# A helical minibinder against ribosomal protein bL12

The surface that the binder covered on bacterial large ribosomal subunit protein bL12 came in two parts. One was a largely nonpolar stretch of helices and loops toward the N-terminus. The other, further along the chain, mixed isoleucine and leucine with lysine and arginine. A 68-residue minibinder with two helices lay against both.

Target sequence: MADDATKKEEKKGESKKLSKNVEQLVEEISKLSVMELSELVNALQEKFGVSAMPVASTAVAAAPAAADATASEGVSEGGAQNLVMTASGDNKIAVIKALREVNQNWGLKEAKDMTEQLPAEIIKGGKPEEVKDAAEKLKTAGATVEMK

Starting binder: QHYSSPEARAEFNMNLRQSEAQDYVMIANMLIRRALDPNLSEEERRRAEEELRSRTIRFVRDMIELAQ

Co-folded model of the target and the binder:
Amino acid sequence: MADDATKKEEKKGESKKLSKNVEQLVEEISKLSVMELSELVNALQEKFGVSAMPVASTAVAAAPAAADATASEGVSEGGAQNLVMTASGDNKIAVIKALREVNQNWGLKEAKDMTEQLPAEIIKGGKPEEVKDAAEKLKTAGATVEMK
Amino acid sequence: QHYSSPEARAEFNMNLRQSEAQDYVMIANMLIRRALDPNLSEEERRRAEEELRSRTIRFVRDMIELAQ
């Protein structure tokens, strides 16, 4: 009995091939209590050398809401339903974050790879409204995009 | 057009990891406070816990993938 006919169609819309050890870690994290997760967060904070954001010194608090106030400059629209990023610009970190806002299914590495493997198709067959919004986010982050 | 040196790539990856780690730690600490807040309803605490787990899993996957 060979049921291989569906593998080509069903291939892992979500399957990124992580090692078995990584898959086990993800499973264990799903089981952790809030207290254990708190300990993990503290360890990660120390491991990465980051600080819990100081409330009084957060430049982020001054910028986050206003940083999205961007002038929308028209891209050529004409019923385009695909969005392709042709260049990531100089601020790849911002572009990576914008990509993940456009499609939350992309992991951080996938988004990073897209900024390095250009041109990259961002939306295939999207609604014009979605394509325009995504294009604006990417252009604001510094990327060059085309709607097709 | 830009950096292809190994040093520049390593610096970029480090900066990306730090930026994501900073964002995660900030959100996770907020979610932990909510999940443990006795003044919130059980449903609100449960939602915070679920989001904390989801964001933690995503962060760990992201960091592991970047390390490769």

All structures here were computed, and each outcome came from comparing how a prediction model rated the interfaces, with nothing measured. Each step made one or more substitutions in the template, meaning the best design up to that point. Substitutions always refer to the binder, and target residues are identified as such.

## The middle of the interface and its edges

Step 1, M63I, ranked about level with the template. M63 on helix 2 had rested against the target's F48, which the shorter, branched isoleucine only grazed. That contact apparently contributed little, perhaps because the binder's F59 and A21 also lay against the same ring. Methionine stayed.

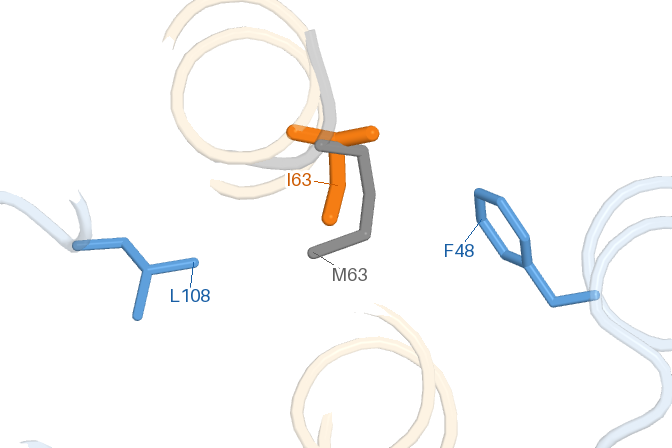
M63I near the target's F48 and L108, with the old side chain in gray, the new one in orange and target residues in blue. Throughout, dashed lines are the polar contacts of just the one model drawn; only those that persist from model to model count as bonds in the text.

In step 2, Y24L+D62Q caused a large predicted loss. Y24 on helix 1 had packed against the target's V41. D62 on helix 2 had formed a salt bridge with the target's R100, while touching the target's L108 and hydrogen bonding to its backbone. Glutamine lacks the charge for a salt bridge, and leucine offers less surface than tyrosine. The variant could not be placed confidently on the target, and either substitution might have been responsible.

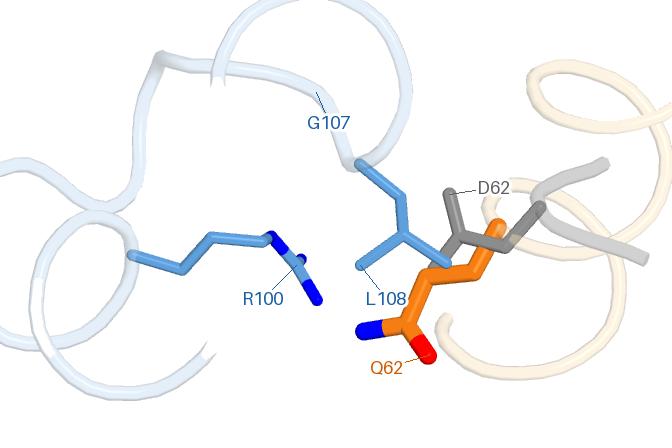
D62Q with the target's R100, G107 and L108.

Step 3 introduced Q18R+N29H+L66V, which outperformed the template in silico. On helix 1, R18 kept the hydrogen bond that glutamine had made to the backbone of the target's F48 and also leaned on the target's V50. N29 had only brushed the target, whereas H29 packed against its V41 and hydrogen bonded to its Q45. A histidine ring can supply both a flat face and polar nitrogens, which may suit such a mixed patch. On helix 2, V66 retained contact with the target's L108 and added its K109. No one substitution could take the credit, and all three entered the template.

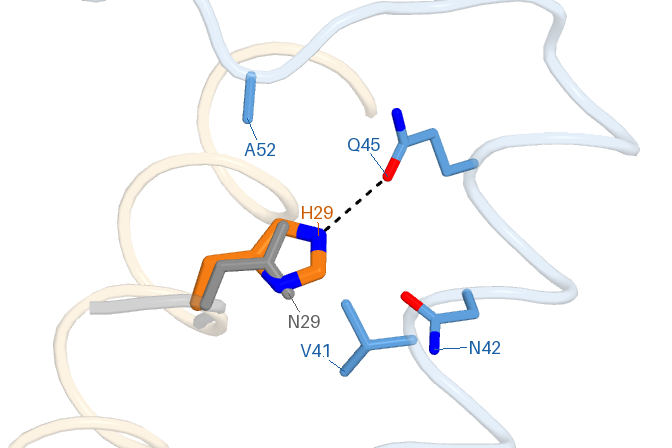
N29H among the target's V41, N42, Q45 and A52.

## Helix 1 and the target's I93 and K97

The combination R18H+D23N+R61E ranked lower in step 4. H18 still hydrogen bonded to the backbone of the target's F48 but no longer reached its V50. Neutral N23 gave up the salt bridge to the target's K97, and E61 on helix 2 scarcely met the target's V26, against which arginine had packed. The binder's L16 also lost touch with the target's K112. With every substituted site weakened, the cause remained open.

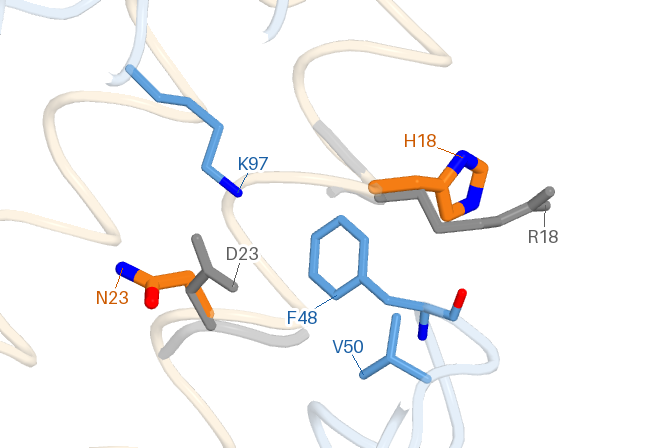
R18H and D23N beside the target's F48, V50 and K97.

Step 5 changed D23L alone, and the variant was predicted to bind much more weakly. Where aspartate had paired with the target's K97, leucine found no stable partner. The binder shifted, and its F12 came away from the target's K92, I93 and I96. This suggested that the salt bridge helped hold helix 1 in place, a reading consistent with the loss of the same charge in step 4.

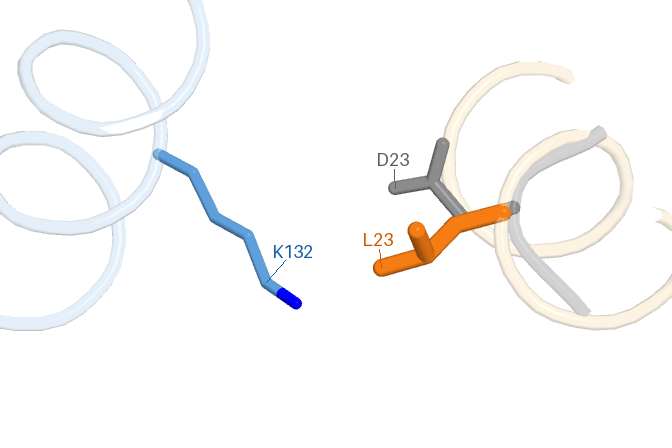
D23L with the target's K132, the old binder overlaid on the new pose.

N15Q, in step 6, made no appreciable difference to the ranking. Both amides merely skimmed the target's I93, so the extra methylene seemed to add little. The binder's R53 picked up contact with the target's L37 elsewhere, but the template was left unchanged.

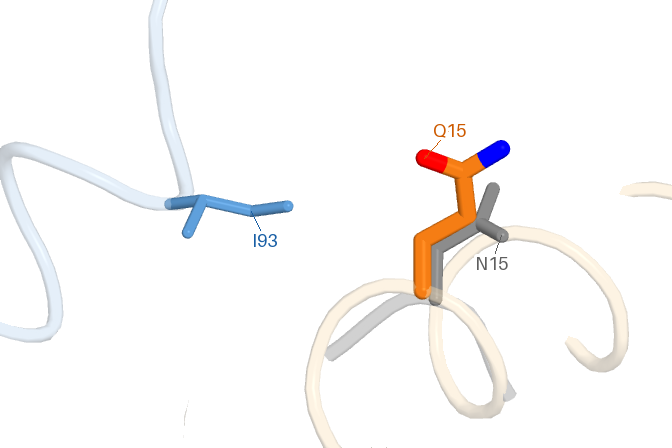
N15Q next to the target's I93.

Step 7, S19V+A35L+R53H, underperformed in silico. V19 replaced serine's hydrogen bond to the target's K97 with packing against that lysine and the target's I93. L35 touched the target's V34 as alanine had, while the binder's neighboring L36 lost that contact. On helix 2, arginine had hydrogen bonded to the backbone of the target's S30 and L32. The shorter H53 kept the bond to L32 and packed against the target's S30 and L37. The added nonpolar contact may have been a poor exchange for the hydrogen bonds, although the three effects could not be separated.

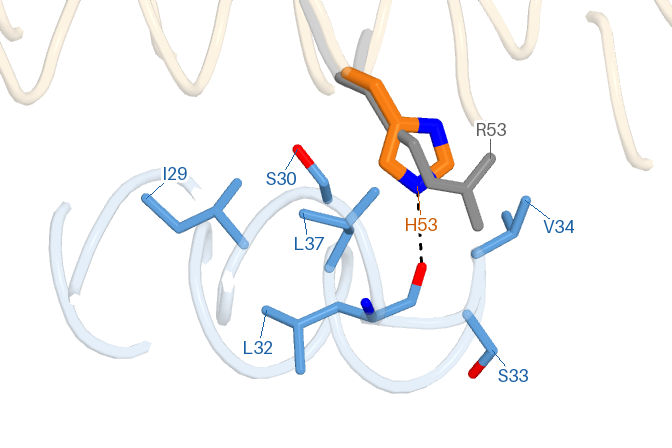
R53H beside the target's I29, S30, L32, S33, V34 and L37.

## Packing along both helices

With F12K+A21W+A28L, step 8 ranked far lower. F12 had nestled among the target's I93, I96, K92 and K112, where a lysine would bring positive charge to an already positive neighborhood. A21 and A28 had sat against the target's F48 and V41, respectively, and may have had no room to grow. These remained possibilities, since the variant yielded no reliable binding arrangement to inspect.

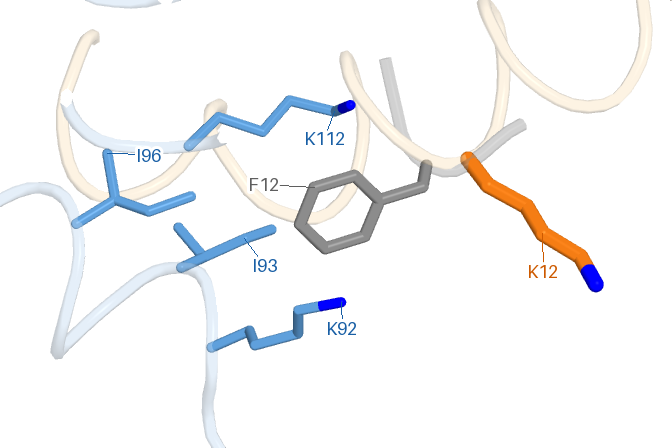
F12K with the target's K92, I93, I96 and K112, the variant overlaid on the earlier design's pose.

Step 9 tried R61K and produced neither a predicted gain nor a loss. Lysine lay against the target's V26 as arginine had, and the binder's R58 gained contact with the target's Q104. Both residues at position 61 have long aliphatic stems, which was probably what the valine contact required. Arginine was retained.

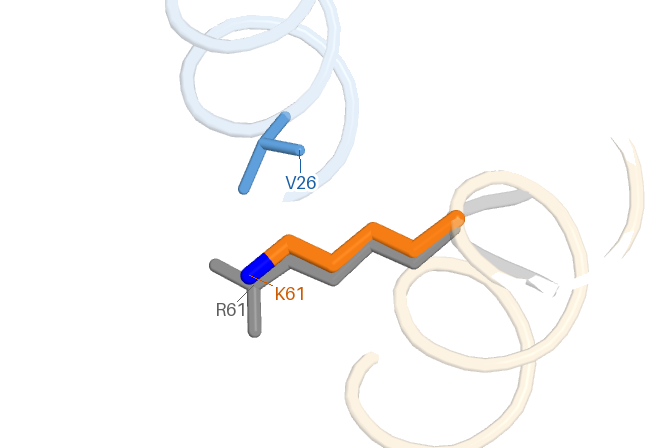
R61K against the target's V26.

I32Q followed in step 10 and was predicted to bind more weakly. I32 on helix 1 had packed against the target's S38 and V41. Glutamine stayed against the serine and hydrogen bonded to it, but left the valine. The binder's V25 also lost the target's V41, and its V66 lost the target's K109, while its R53 and T56 gained the target's L37. Nonpolar cover over the target's V41 appeared to be worth more than the new hydrogen bond.

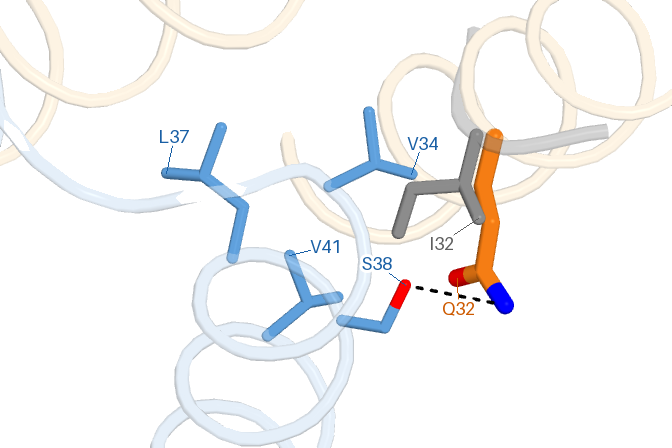
I32Q among the target's V34, L37, S38 and V41.

A predicted loss came from S19Y in step 11. Like serine, tyrosine hydrogen bonded to the target's K97, and it packed against that residue too, so the contacts did not explain the result. Since valine here had also been part of a lower-ranking variant, the site may simply have preferred a small side chain.

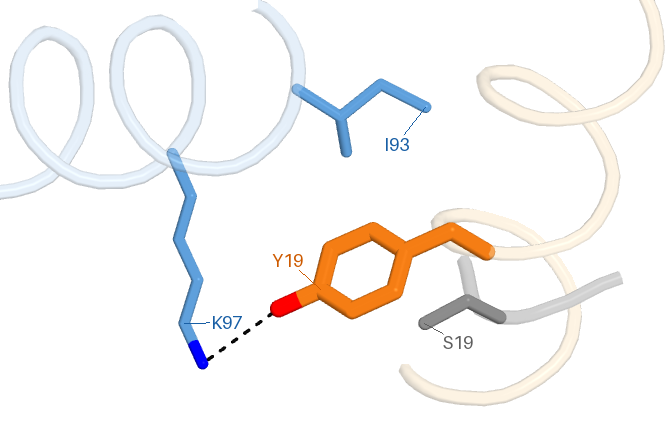
S19Y near the target's I93 and K97.

Step 12 combined L16I+H29R+I57L and underperformed by a wide margin in silico. I16 kept leucine's contacts with the target's I93, I96, L108 and K112, and L57 on helix 2 still met the target's V26 and I29. R29 hydrogen bonded to the target's N42 and Q45 and touched its A52, but gave up histidine's packing on its V41. Elsewhere, the binder's V25 lost the target's V50, while its Y24 and I32 gained the target's L44 and V34, respectively. These changes did not readily account for so large a drop. Leucine and isoleucine branch differently, so they can fit unequally well among the same neighbors.

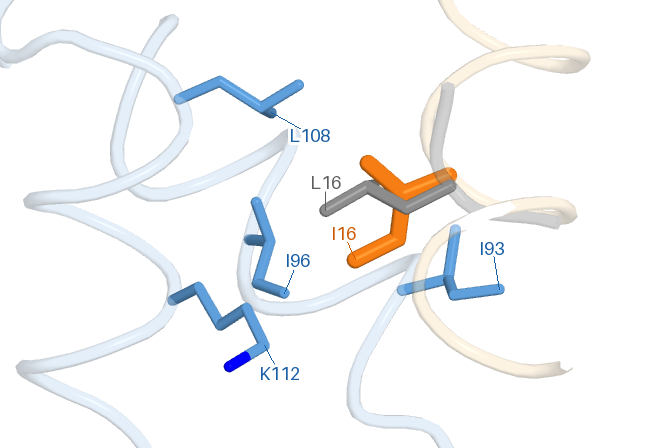
L16I surrounded by the target's I93, I96, L108 and K112.

In step 13, Y24E+V60I ranked far below the template. Y24 had covered the target's V41, and V60 on helix 2 had fitted against the target's L25 and I29. No dependable pose emerged for the variant. Glutamate would have set a charge against a nonpolar surface, while isoleucine might have crowded its site. As in step 2, the tyrosine was replaced alongside another residue, so its importance was suggested without being isolated.

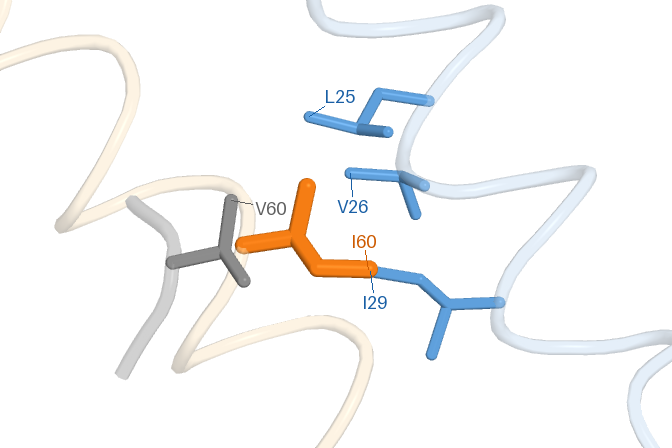
V60I with the target's L25, V26 and I29, the variant overlaid on the earlier design's pose.

## The N-terminal part of the binder

Step 14, R17M, gave a predicted gain. In the template, R17 on helix 1 made only glancing contact with the target's F48, whereas methionine settled against the ring. A flexible, uncharged side chain probably suited this aromatic surface better, since it could pack without bringing a charged group out of water. M17 was carried forward.

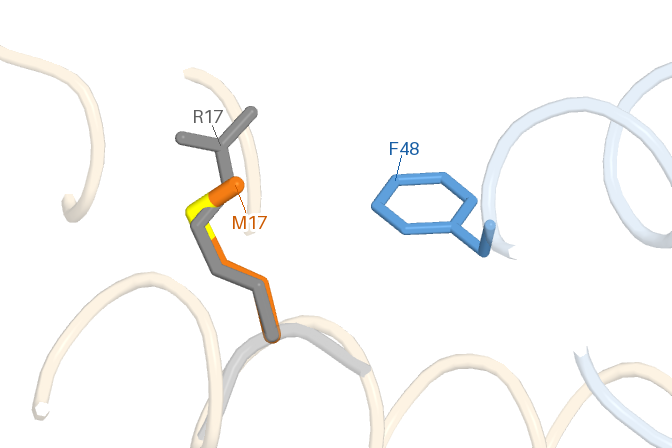
R17M beside the target's F48.

Q1S+N15Q ranked higher in step 15. Neither residue at position 1, in the terminal loop, made lasting contact with the target, and Q15 skimmed the target's I93 just as asparagine had. The binder's R18 even lost its packing against the target's V50, so the contacts offered no explanation. N15Q alone had been neutral on an earlier template, which hinted at a role for S1 or for the combination. Both joined the template.

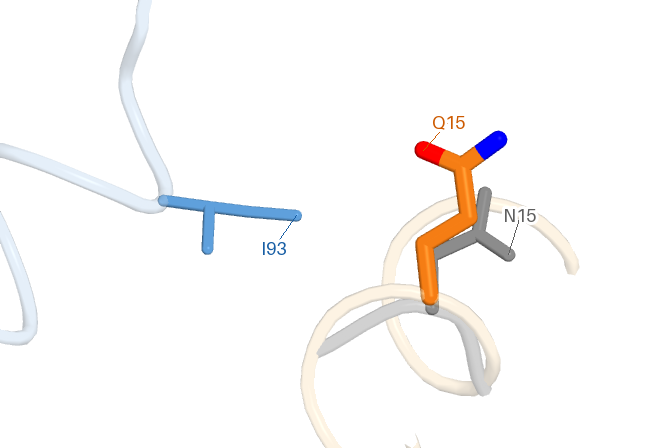
N15Q alongside the target's I93.

## The C-terminal half of helix 2

Step 16 applied R61K to the updated template, and the ranking was essentially unchanged. This time lysine packed against the target's V22, where arginine had used its V26. The position seemed to tolerate either long basic side chain, and R61 stayed.

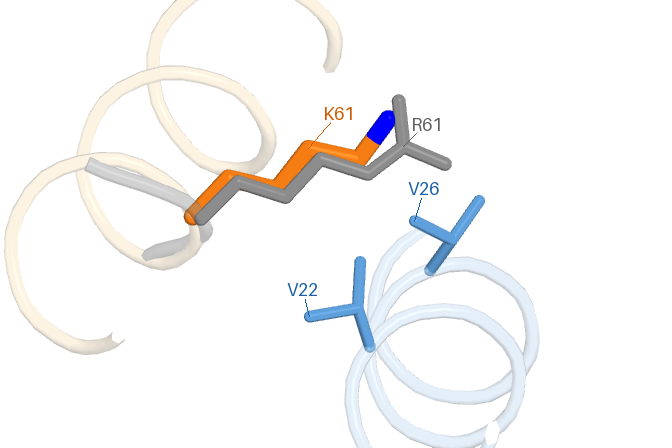
R61K near the target's V22 and V26.

In step 17, N13Q+R53E+D62Y brought a large predicted loss. N13 on helix 1 had hardly touched the target's K112, but the other two sites had been well engaged. R53 had donated hydrogen bonds to the backbone of the target's S30 and L32, which a charged glutamate cannot do, and tyrosine could not replace the salt bridge from D62 to the target's R100. The variant's position on the target was too uncertain to show which change mattered most.

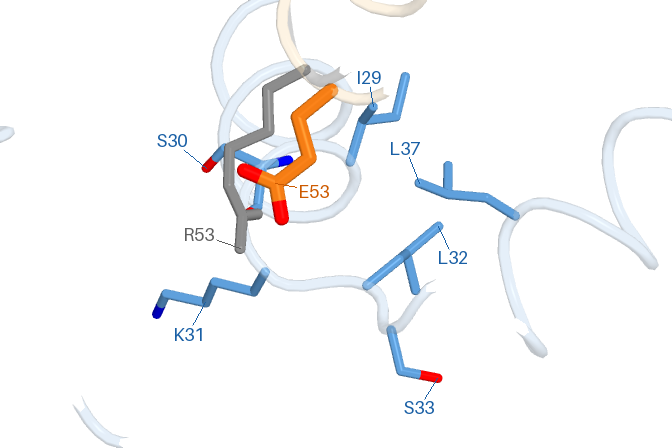
R53E with the target's I29, S30, K31, L32, S33 and L37.

The pair E65W+V66D, in step 18, was predicted to bind far more weakly. W65 packed against the target's K109, which glutamate had only brushed. D66, however, held no consistent contact, whereas valine had rested on the target's L108 and K109. Losing that nonpolar packing was a plausible cause, although the bulky tryptophan could also have contributed.

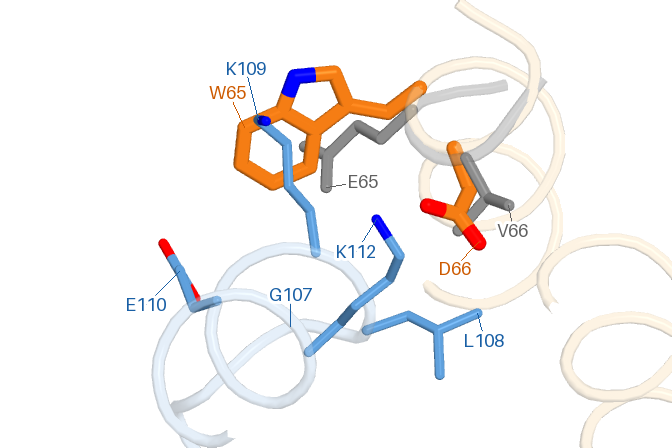
E65W and V66D by the target's G107, L108, K109, E110 and K112.

## The whole interface

The best design came from step 15 and carried Q1S+N15Q+R17M+Q18R+N29H+L66V. It ranked far higher than the starting binder, and its interface was predicted with confidence.

Final binder: SHYSSPEARAEFNMQLMRSEAQDYVMIAHMLIRRALDPNLSEEERRRAEEELRSRTIRFVRDMIEVAQ

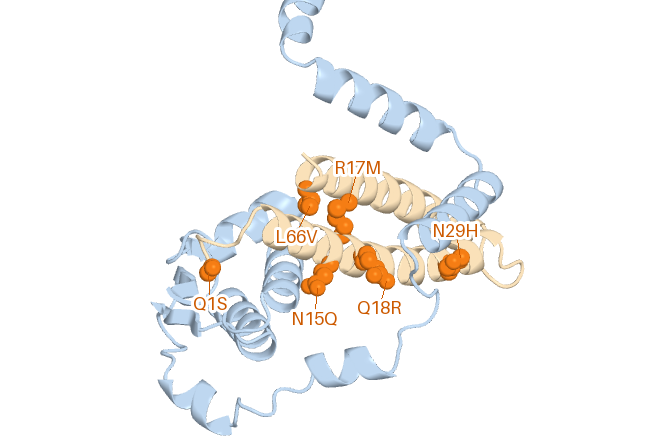
The final complex, with the target in pale blue, the binder in pale orange and the side chains that differ from the start as orange spheres.

The predictions favored nonpolar cover on the target's N-terminal region, with methionine at binder position 17 against the target's F48 and isoleucine at 32 against its V41. The best design also placed Y24, a small A28 and H29 around that valine, a small A21 by the phenylalanine, and I57 and V60 against the target's I29. On the other patch, F12, L16 and V66 supplied the packing. Support for these latter residues came from combined substitutions, so it was less direct.

Among polar contacts, the predictions most clearly favored aspartate at 23 for the target's K97, with a small serine nearby at 19. More tentatively, they favored aspartate at 62 for the target's R100 and arginine at 53 for the backbone of its S30 and L32. Positions 15, 61 and 63 tolerated conservative replacements. The changes to avoid, by these predictions, were removing the acidic partners of the target's basic residues, putting polar or charged groups in place of nonpolar packing, and enlarging small side chains that already sat close to the target.